Target, a YCII-related domain-containing protein: MKYLILMQVDPTVLENLTDDQQKSIMDGHAAFMAEIKASGEMLSTHALGDPSQTTTVRARGGKPEVLDGPYAETKEFMGGYYLIDVESKDRAVELARKIPDASIDGLALEVRPVMFSDGEPV

Starting antibody Fv: VH: EVQLVQSGAEVKKPGSSVKVSCKASGGTLYLYAVSWVRQAPGQGLEWMGAIVQYADETNYAQKFQGRVTITADESTSTAYMELSSLRSEDTAVYYCARSNPVVSNLRYWGQGTLVTVSS VL: NFMLTQPHSVSESPGKTVTISCTRSSGNIRGGSLQWYQQRPGSAPTTVIYEGKYRPSGVPDRFSGSIDSSSNSASLTISGLKTEDEADYYCQSAGDEIYSKIFGGGTKLTVL

Predicted starting complex, target first:
Amino acid sequence: MKYLILMQVDPTVLENLTDDQQKSIMDGHAAFMAEIKASGEMLSTHALGDPSQTTTVRARGGKPEVLDGPYAETKEFMGGYYLIDVESKDRAVELARKIPDASIDGLALEVRPVMFSDGEPV
Amino acid sequence: EVQLVQSGAEVKKPGSSVKVSCKASGGTLYLYAVSWVRQAPGQGLEWMGAIVQYADETNYAQKFQGRVTITADESTSTAYMELSSLRSEDTAVYYCARSNPVVSNLRYWGQGTLVTVSS
Amino acid sequence: NFMLTQPHSVSESPGKTVTISCTRSSGNIRGGSLQWYQQRPGSAPTTVIYEGKYRPSGVPDRFSGSIDSSSNSASLTISGLKTEDEADYYCQSAGDEIYSKIFGGGTKLTVL
């Protein structure tokens, strides 16, 4: 079963991380990636640019409209993701709890099932 | 709070090299990007390059490629910038700055080091 | 890489509002994050706005930042001008290469 673990990021949290938090994030992500690569559960991972680099294409009157910036004005944004292939949703949540972001106030993980997939993991 | 303390002012001859140090207190450099930025008298800010020591990565602005070397020593929490083949136009204040590696904001700055290159 | 263009100087009276522009020459102004630095004579720059609109702790709320995608520019707005705001102001974006920074040419703010 495939899940997307979405890293939700508050940019003000990133700017104000302590050294211990920064180390925990970097070491924890490296350890997490090594674990789920070894178990065969990681399909891909990507970091994204900040939301100021977003272009929104939306419908207006049944036609595409191009806007600069994210669709919703939110404080948090998606900073990246892990695409995983696991036995169950419970396993996906168990993995998300191991990601260091889960232990830092202002950071969060969303676990969402993949309903359709096409293409090969990078 | 993190403070970056740089080595003192230097006077150099054309064709020589200079090595400026940047020591962190109240924090570390190893986990972060350390940029070097210079400012010629009466001029703007110019990024020279950066090191991310934990990732073993360095990157230099094309203008300085081949003349600049940025290094760091985790044990002393110190970064270094060496600029070779000095010219009079290299007279500037040289700053170090620390940022999160994935954020563009240069949060913490050293006090600056004046390097004077006189013929 | 692209250039960031700022006016060379701006001036305004105490208590008034000033806006300093930063225009990106190519690519999208939103494409590189946007910072504003204040630099007083003899001192290192300090951040007054990061990520287009956020203020670091200790920066007064009379400093604000905005992005105008239609003109491909950013603006620093300082309301209620004080004489202590007299400084050089630089905008900065991430460049196209990893860790690289592109600075605007700087704007000298005079408070008369």

The site centers on a helical stretch of the target from T12 to M26. Target D19 forms a salt bridge with VH R98 and hydrogen bonds with VH Y32 and the backbone of VH T28. Target E15 is hydrogen-bonded by VH N105, and target T12 lies against VL Y50 and Y54. Numbering runs sequentially along each chain, and antibody residues are marked VH or VL.

All structures and outcomes here are computed predictions, not measurements. Each trial alters the best design so far, called the incumbent, and is compared with it.

## Trial 1

Problem: What does the swap VH L31→K, in CDR-H1, do to the design?

Solution: It ranks lower and is dropped. Leucine rests against target Q22, K23 and M26, whereas the lysine variant cannot be placed reliably. A positive charge probably sits poorly beside target K23 and the nonpolar M26.

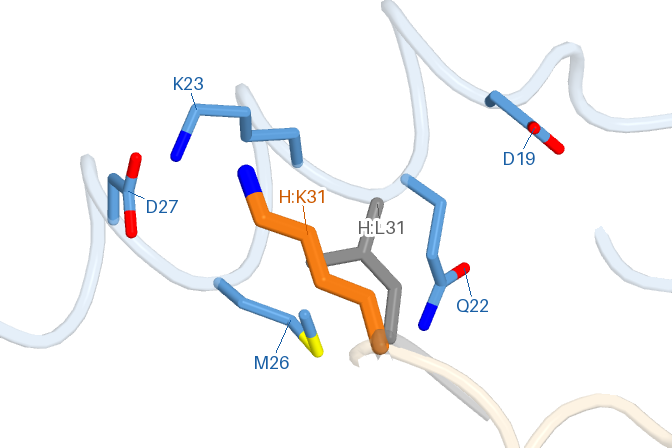
VH L31→K is laid onto the earlier pose near target Q22, K23 and M26, with the old side chain gray, the new one orange and target residues blue. Here and below, any dashes link polar atoms that lie close in one sampled model; the text goes by what most predictions agree on, which may be fewer bonds.

## Trial 2

Problem: VH Y54→I trades a ring for a branched side chain in CDR-H2. How does it fare?

Solution: The ranking is about the same, and the incumbent stays. Both residues lie against target M26, suggesting that either nonpolar surface can supply this contact.

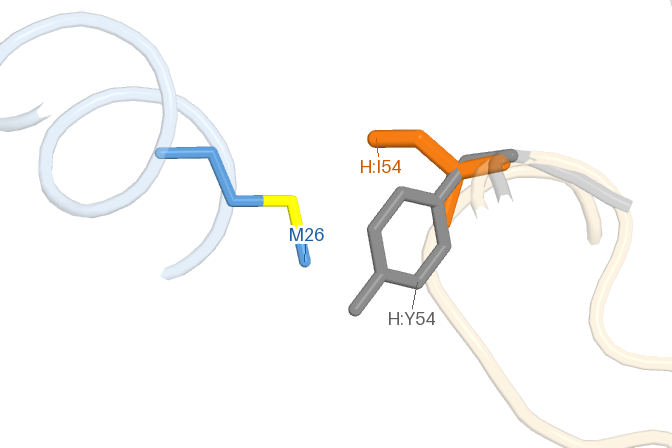
VH Y54→I is shown beside target M26, with the old binder laid onto the new pose.

## Trial 3

Problem: What follows from pairing VH G27→Q in CDR-H1 with VH R107→I in CDR-H3?

Solution: Predicted affinity decreases, so neither is kept. The glycine only grazes target D19, but the arginine hydrogen-bonds to target N16 and the backbone of E15. Isoleucine's side chain can make neither bond. That is a plausible cause, although the swaps are not separated and the variant has no dependable pose.

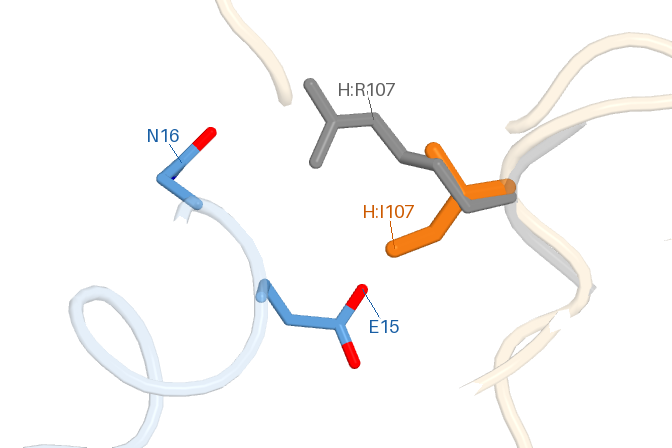
VH R107→I is laid onto the earlier pose beside target E15 and N16.

## Trial 4

Problem: VH Y54→N and VH R107→N put asparagine in both CDR-H2 and CDR-H3. What is the result?

Solution: The calculation disfavors the pair, and the incumbent stands. The variant's placement is uncertain. Asparagine offers target M26 less nonpolar surface than tyrosine does, and it may be too short to replace arginine's bonds to target E15 and N16. Either loss could matter.

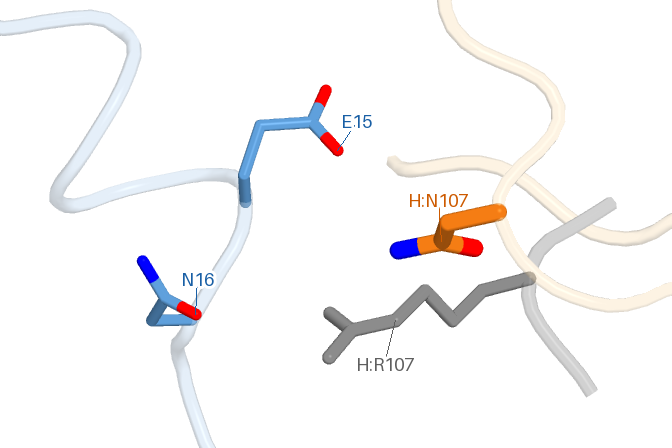
VH R107→N is shown with target E15 and N16.

## Trial 5

Problem: How does the design respond to VH R98→Y with VH N100→S, both in CDR-H3?

Solution: It ranks lower, and both swaps are discarded. Tyrosine lacks the charge for arginine's salt bridge to target D19, and serine may fall short of target Q22, which asparagine hydrogen-bonds. No trustworthy pose emerges to show which matters more.

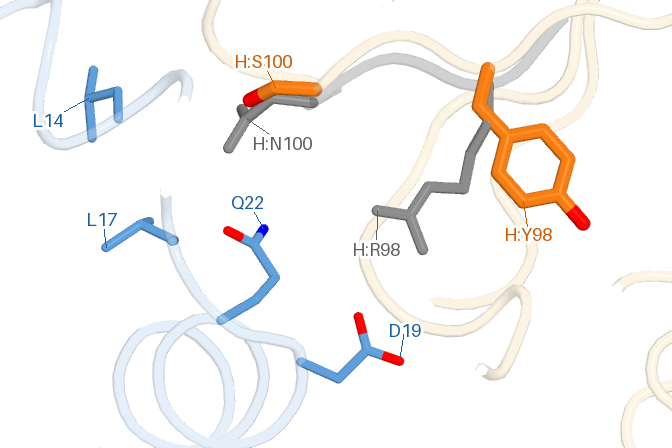
VH R98→Y and VH N100→S are laid onto the earlier pose near target L14, L17, D19 and Q22.

## Trial 6

Problem: VH L31→F brings an aromatic ring into CDR-H1. Where does it rank?

Solution: It ranks about level with the incumbent and is not adopted. Phenylalanine still lies against target K23 and M26, and meets Q22 through a backbone hydrogen bond in place of packing. Elsewhere, VH R107 loses its bond to target N16. The larger side chain reaches no new partner, which may explain the tie.

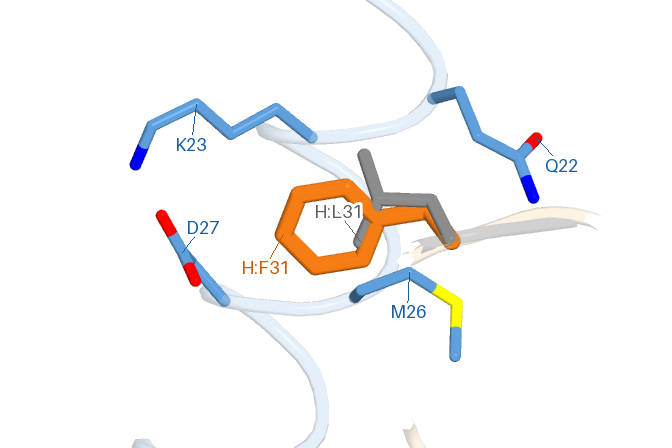
VH L31→F is shown near target Q22, K23, M26 and D27, with the old binder laid onto the new pose.

## Trial 7

Problem: What is the effect of VL S33→Y, in CDR-L1?

Solution: Predicted affinity increases, making this the incumbent. Serine scarcely reaches target S52, while tyrosine settles against P51, S52, P70 and E73. Prolines offer good nonpolar surfaces for an aromatic ring, so filling this space likely helps.

Further contacts appear from VL R24, R30 and G95 to target D68, G69 and Q53, respectively, although VH R107 gives up its bond to target N16.

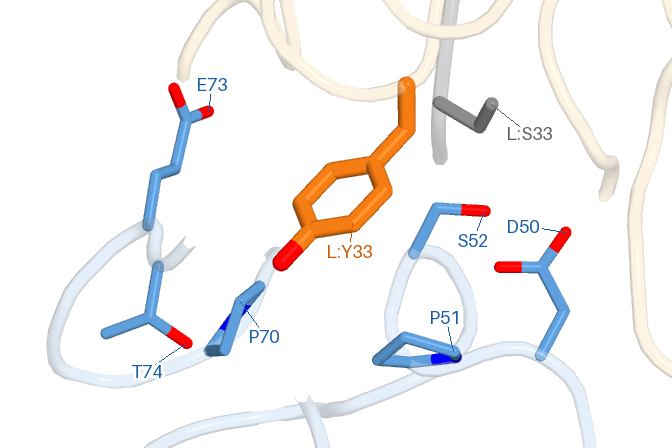
VL S33→Y is shown among target P51, S52, P70 and E73, with the old binder laid onto the new pose.

## Trial 8

Problem: VH R107→E reverses a charge in CDR-H3. What happens?

Solution: The variant ranks far lower and is set aside. Arginine donates a hydrogen bond to the backbone of target E15. Glutamate cannot do so, and would bring negative charge toward an acidic residue. Repulsion is a reasonable inference, though the variant cannot be positioned with confidence.

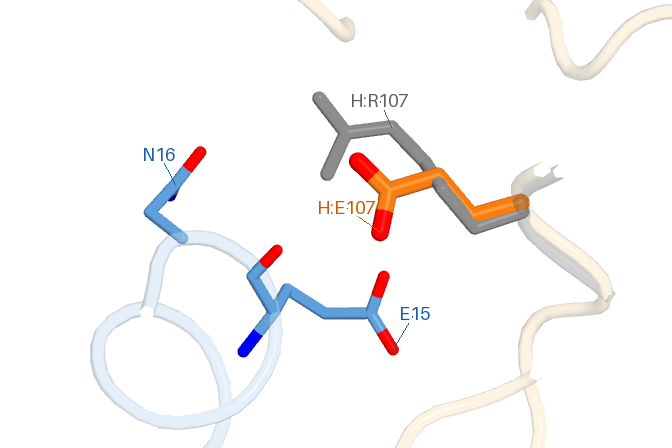
VH R107→E is laid onto the earlier pose beside target E15 and N16.

## Trial 9

Problem: How does VH L31→Y, in CDR-H1, compare with the incumbent?

Solution: The calculation favors it, and it is carried forward. Tyrosine keeps the backbone hydrogen bond to target Q22 and the packing against K23 and M26. It no longer packs against Q22, but touches and hydrogen-bonds to target D27. A ring with a polar tip seems to suit this helix, where a methionine adjoins an acid.

Elsewhere, the VL N28 backbone gains a bond to target D68, and VH V103 loses contact with target E15.

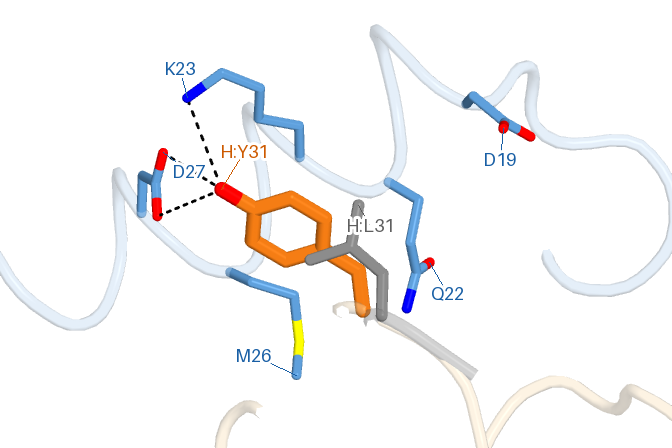
VH L31→Y is shown with target Q22, K23, M26 and D27.

## Trial 10

Problem: What comes of combining VH G27→R in CDR-H1 with VH S104→N in CDR-H3?

Solution: Predicted affinity is essentially unchanged, so the incumbent remains. Arginine forms a salt bridge with target D19, but the VH T28 backbone loses its bond to that residue. Asparagine rests against target D50 without serine's backbone hydrogen bond, and VH V102 picks up target F77. The gains and losses may cancel.

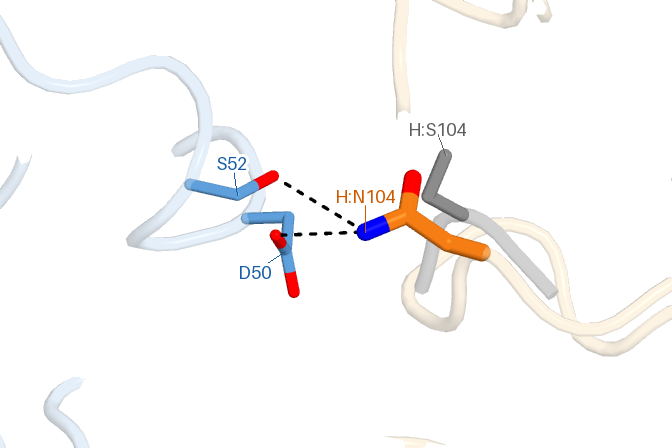
VH S104→N is shown with target D50 and S52.

## Trial 11

Problem: VH Y31→F removes a hydroxyl from CDR-H1. How does the ranking respond?

Solution: The design ranks lower, and tyrosine stays. Phenylalanine preserves the contacts with target Q22, K23 and M26 but loses both the packing and the hydrogen bond at D27. Together with the earlier tie between phenylalanine and leucine, this points to the hydroxyl as tyrosine's advantage.

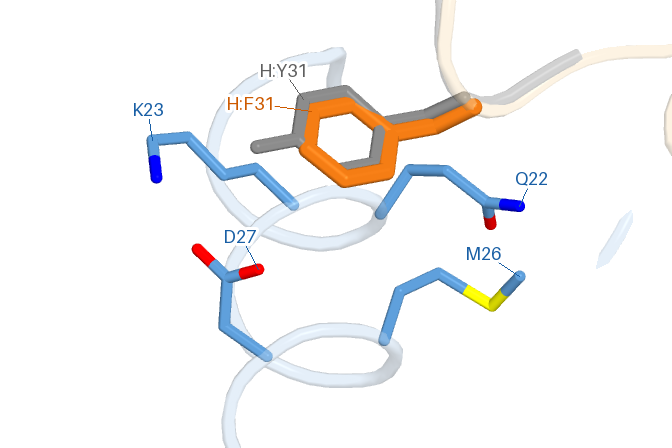
VH Y31→F is shown with target Q22, K23, M26 and D27.

## Trial 12

Problem: VH V103→L and VH S104→N enlarge two neighbors in CDR-H3. What is the outcome?

Solution: The pair ranks higher and joins the incumbent. Valine touches only target L14, while leucine's longer reach adds P11, E15 and F77. Asparagine hydrogen-bonds to target D50 and S52, replacing serine's backbone bond to D50. VH V102 also meets target F77, though the backbones of VL G95 and E97 lose their bonds to target Q53.

Fuller coverage of the nonpolar patch may explain the gain, but neither swap is tested alone.

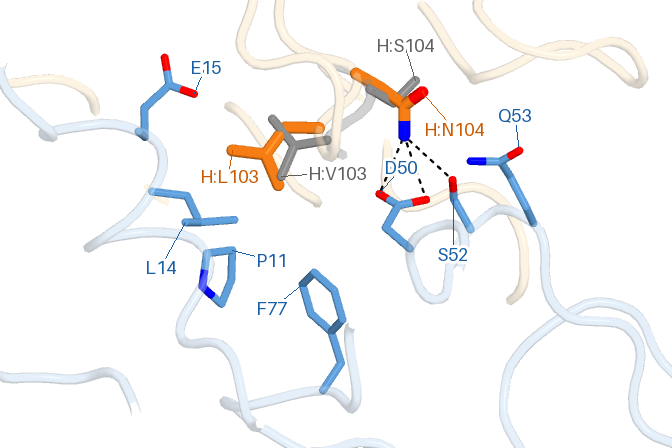
VH V103→L and VH S104→N are shown with target P11, L14, E15, D50, S52 and F77.

## Trial 13

Problem: How do VL G31→S in CDR-L1 and VL Y50→R in the framework fare together?

Solution: Predicted affinity decreases sharply, and neither is retained. Serine, like glycine, only brushes the target around S52, D68 and G69. Arginine keeps tyrosine's contact with target E15 and adds packing and a hydrogen bond at T12, while VH N100 gains a bond to the target L14 backbone.

However, VH V102 and L103 both lose target F77, and VH N104 loses its bond to target S52. Disturbed CDR-H3 packing may contribute, but the contacts do not clearly explain so large a drop.

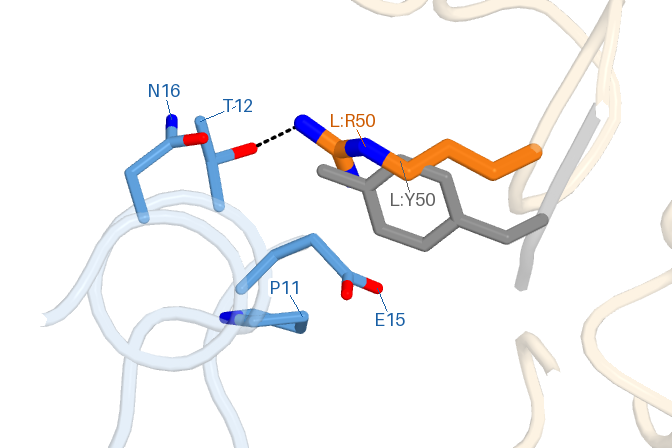
VL Y50→R is shown with target P11, T12, E15 and N16.

## Trial 14

Problem: What does the calculation make of VH A55→Y in CDR-H2 with VH N104→H in CDR-H3?

Solution: The pair is favored, and both are kept. Alanine has no consistent partner, whereas tyrosine reaches target M26, whose flexible, sulfur-containing side chain suits aromatic rings. Histidine keeps a hydrogen bond to target D50, gives up the one to S52 and lies against Q53.

New hydrogen bonds join VH Y54 to target D27, the VH V102 backbone to that of target D50, and the VL G31 backbone to target E73. VH L103 loses target P11. The benefit could come from either swap or both.

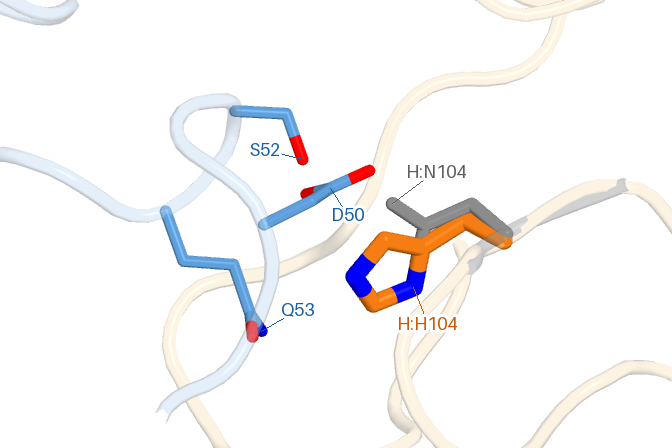
VH N104→H is shown with target D50, S52 and Q53.

## Trial 15

Problem: VH V102→H and VH L103→W place adjacent rings in CDR-H3. Where does this variant rank?

Solution: It ranks far lower, leaving the incumbent in place. Valine nestles against target L14 and F77 and bonds backbone to backbone with D50, but histidine holds no lasting contact. Tryptophan keeps target L14 and F77 and trades E15 for D50. The backbones of VL G31 and G95 also lose their bonds to target E73 and Q53.

The two rings may be too bulky together, a cost apparently not offset by VL R30 moving away from the like-charged target R58.

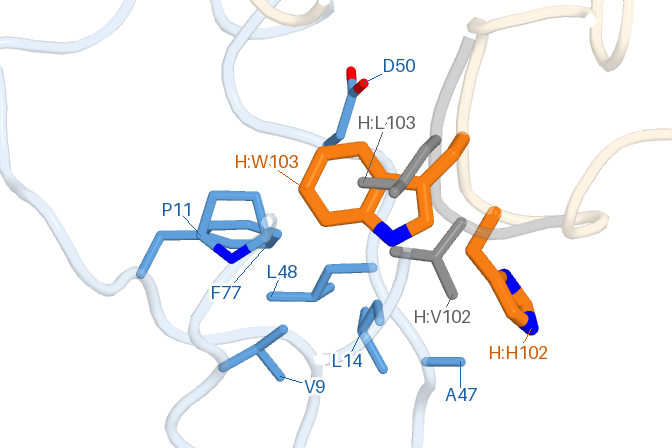
VH V102→H and VH L103→W are shown with target P11, L14, L48, D50 and F77.

## The resulting design

The best design comes from trial 14 and ranks far higher than the start. It carries VH L31→Y, A55→Y, V103→L and S104→H, along with VL S33→Y.

Its sequence: VH: EVQLVQSGAEVKKPGSSVKVSCKASGGTLYYYAVSWVRQAPGQGLEWMGAIVQYYDETNYAQKFQGRVTITADESTSTAYMELSSLRSEDTAVYYCARSNPVLHNLRYWGQGTLVTVSS VL: NFMLTQPHSVSESPGKTVTISCTRSSGNIRGGYLQWYQQRPGSAPTTVIYEGKYRPSGVPDRFSGSIDSSSNSASLTISGLKTEDEADYYCQSAGDEIYSKIFGGGTKLTVL

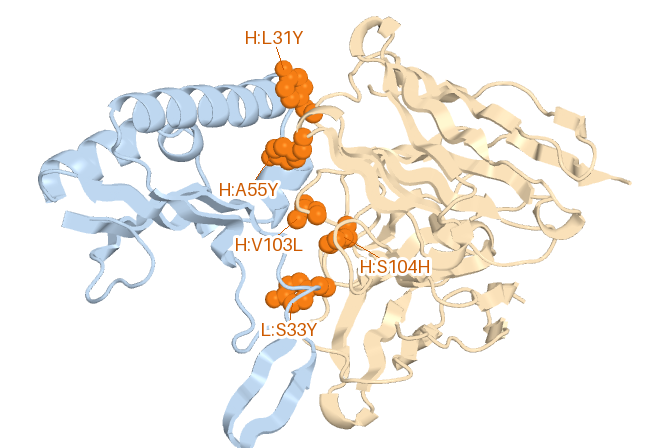
The whole final complex is shown with the target pale blue, the binder pale orange and side chains that differ from the start as orange spheres.

## What this target wants

Around target M26 and D27, the predictions favor rings that can also donate a hydrogen bond. Tyrosine at VH 31 is the clearest case. Tyrosines at VH 54 and 55 share that surface, although isoleucine serves equally at VH 54 in the starting design. Tyrosine is also favored at VL 33, against target P51 and P70.

At the acidic target residues D19 and E15, the favored designs keep VH R98 and R107, supported by hydrogen bonds from VH Y32 and N105, while VH N100 bonds to target Q22. They cover target L14 and F77 with moderately sized aliphatic side chains at VH 102 and 103, and offer target D50 a hydrogen-bonding partner at VH 104.

The predictions disfavor lysine at VH 31, removing the hydroxyl there, and especially glutamate at VH 107. Paired swaps that remove either CDR-H3 arginine also rank lower. The steepest drops among the pairs come from histidine and tryptophan at VH 102 and 103, and from VL G31→S with VL Y50→R, so both combinations are best avoided.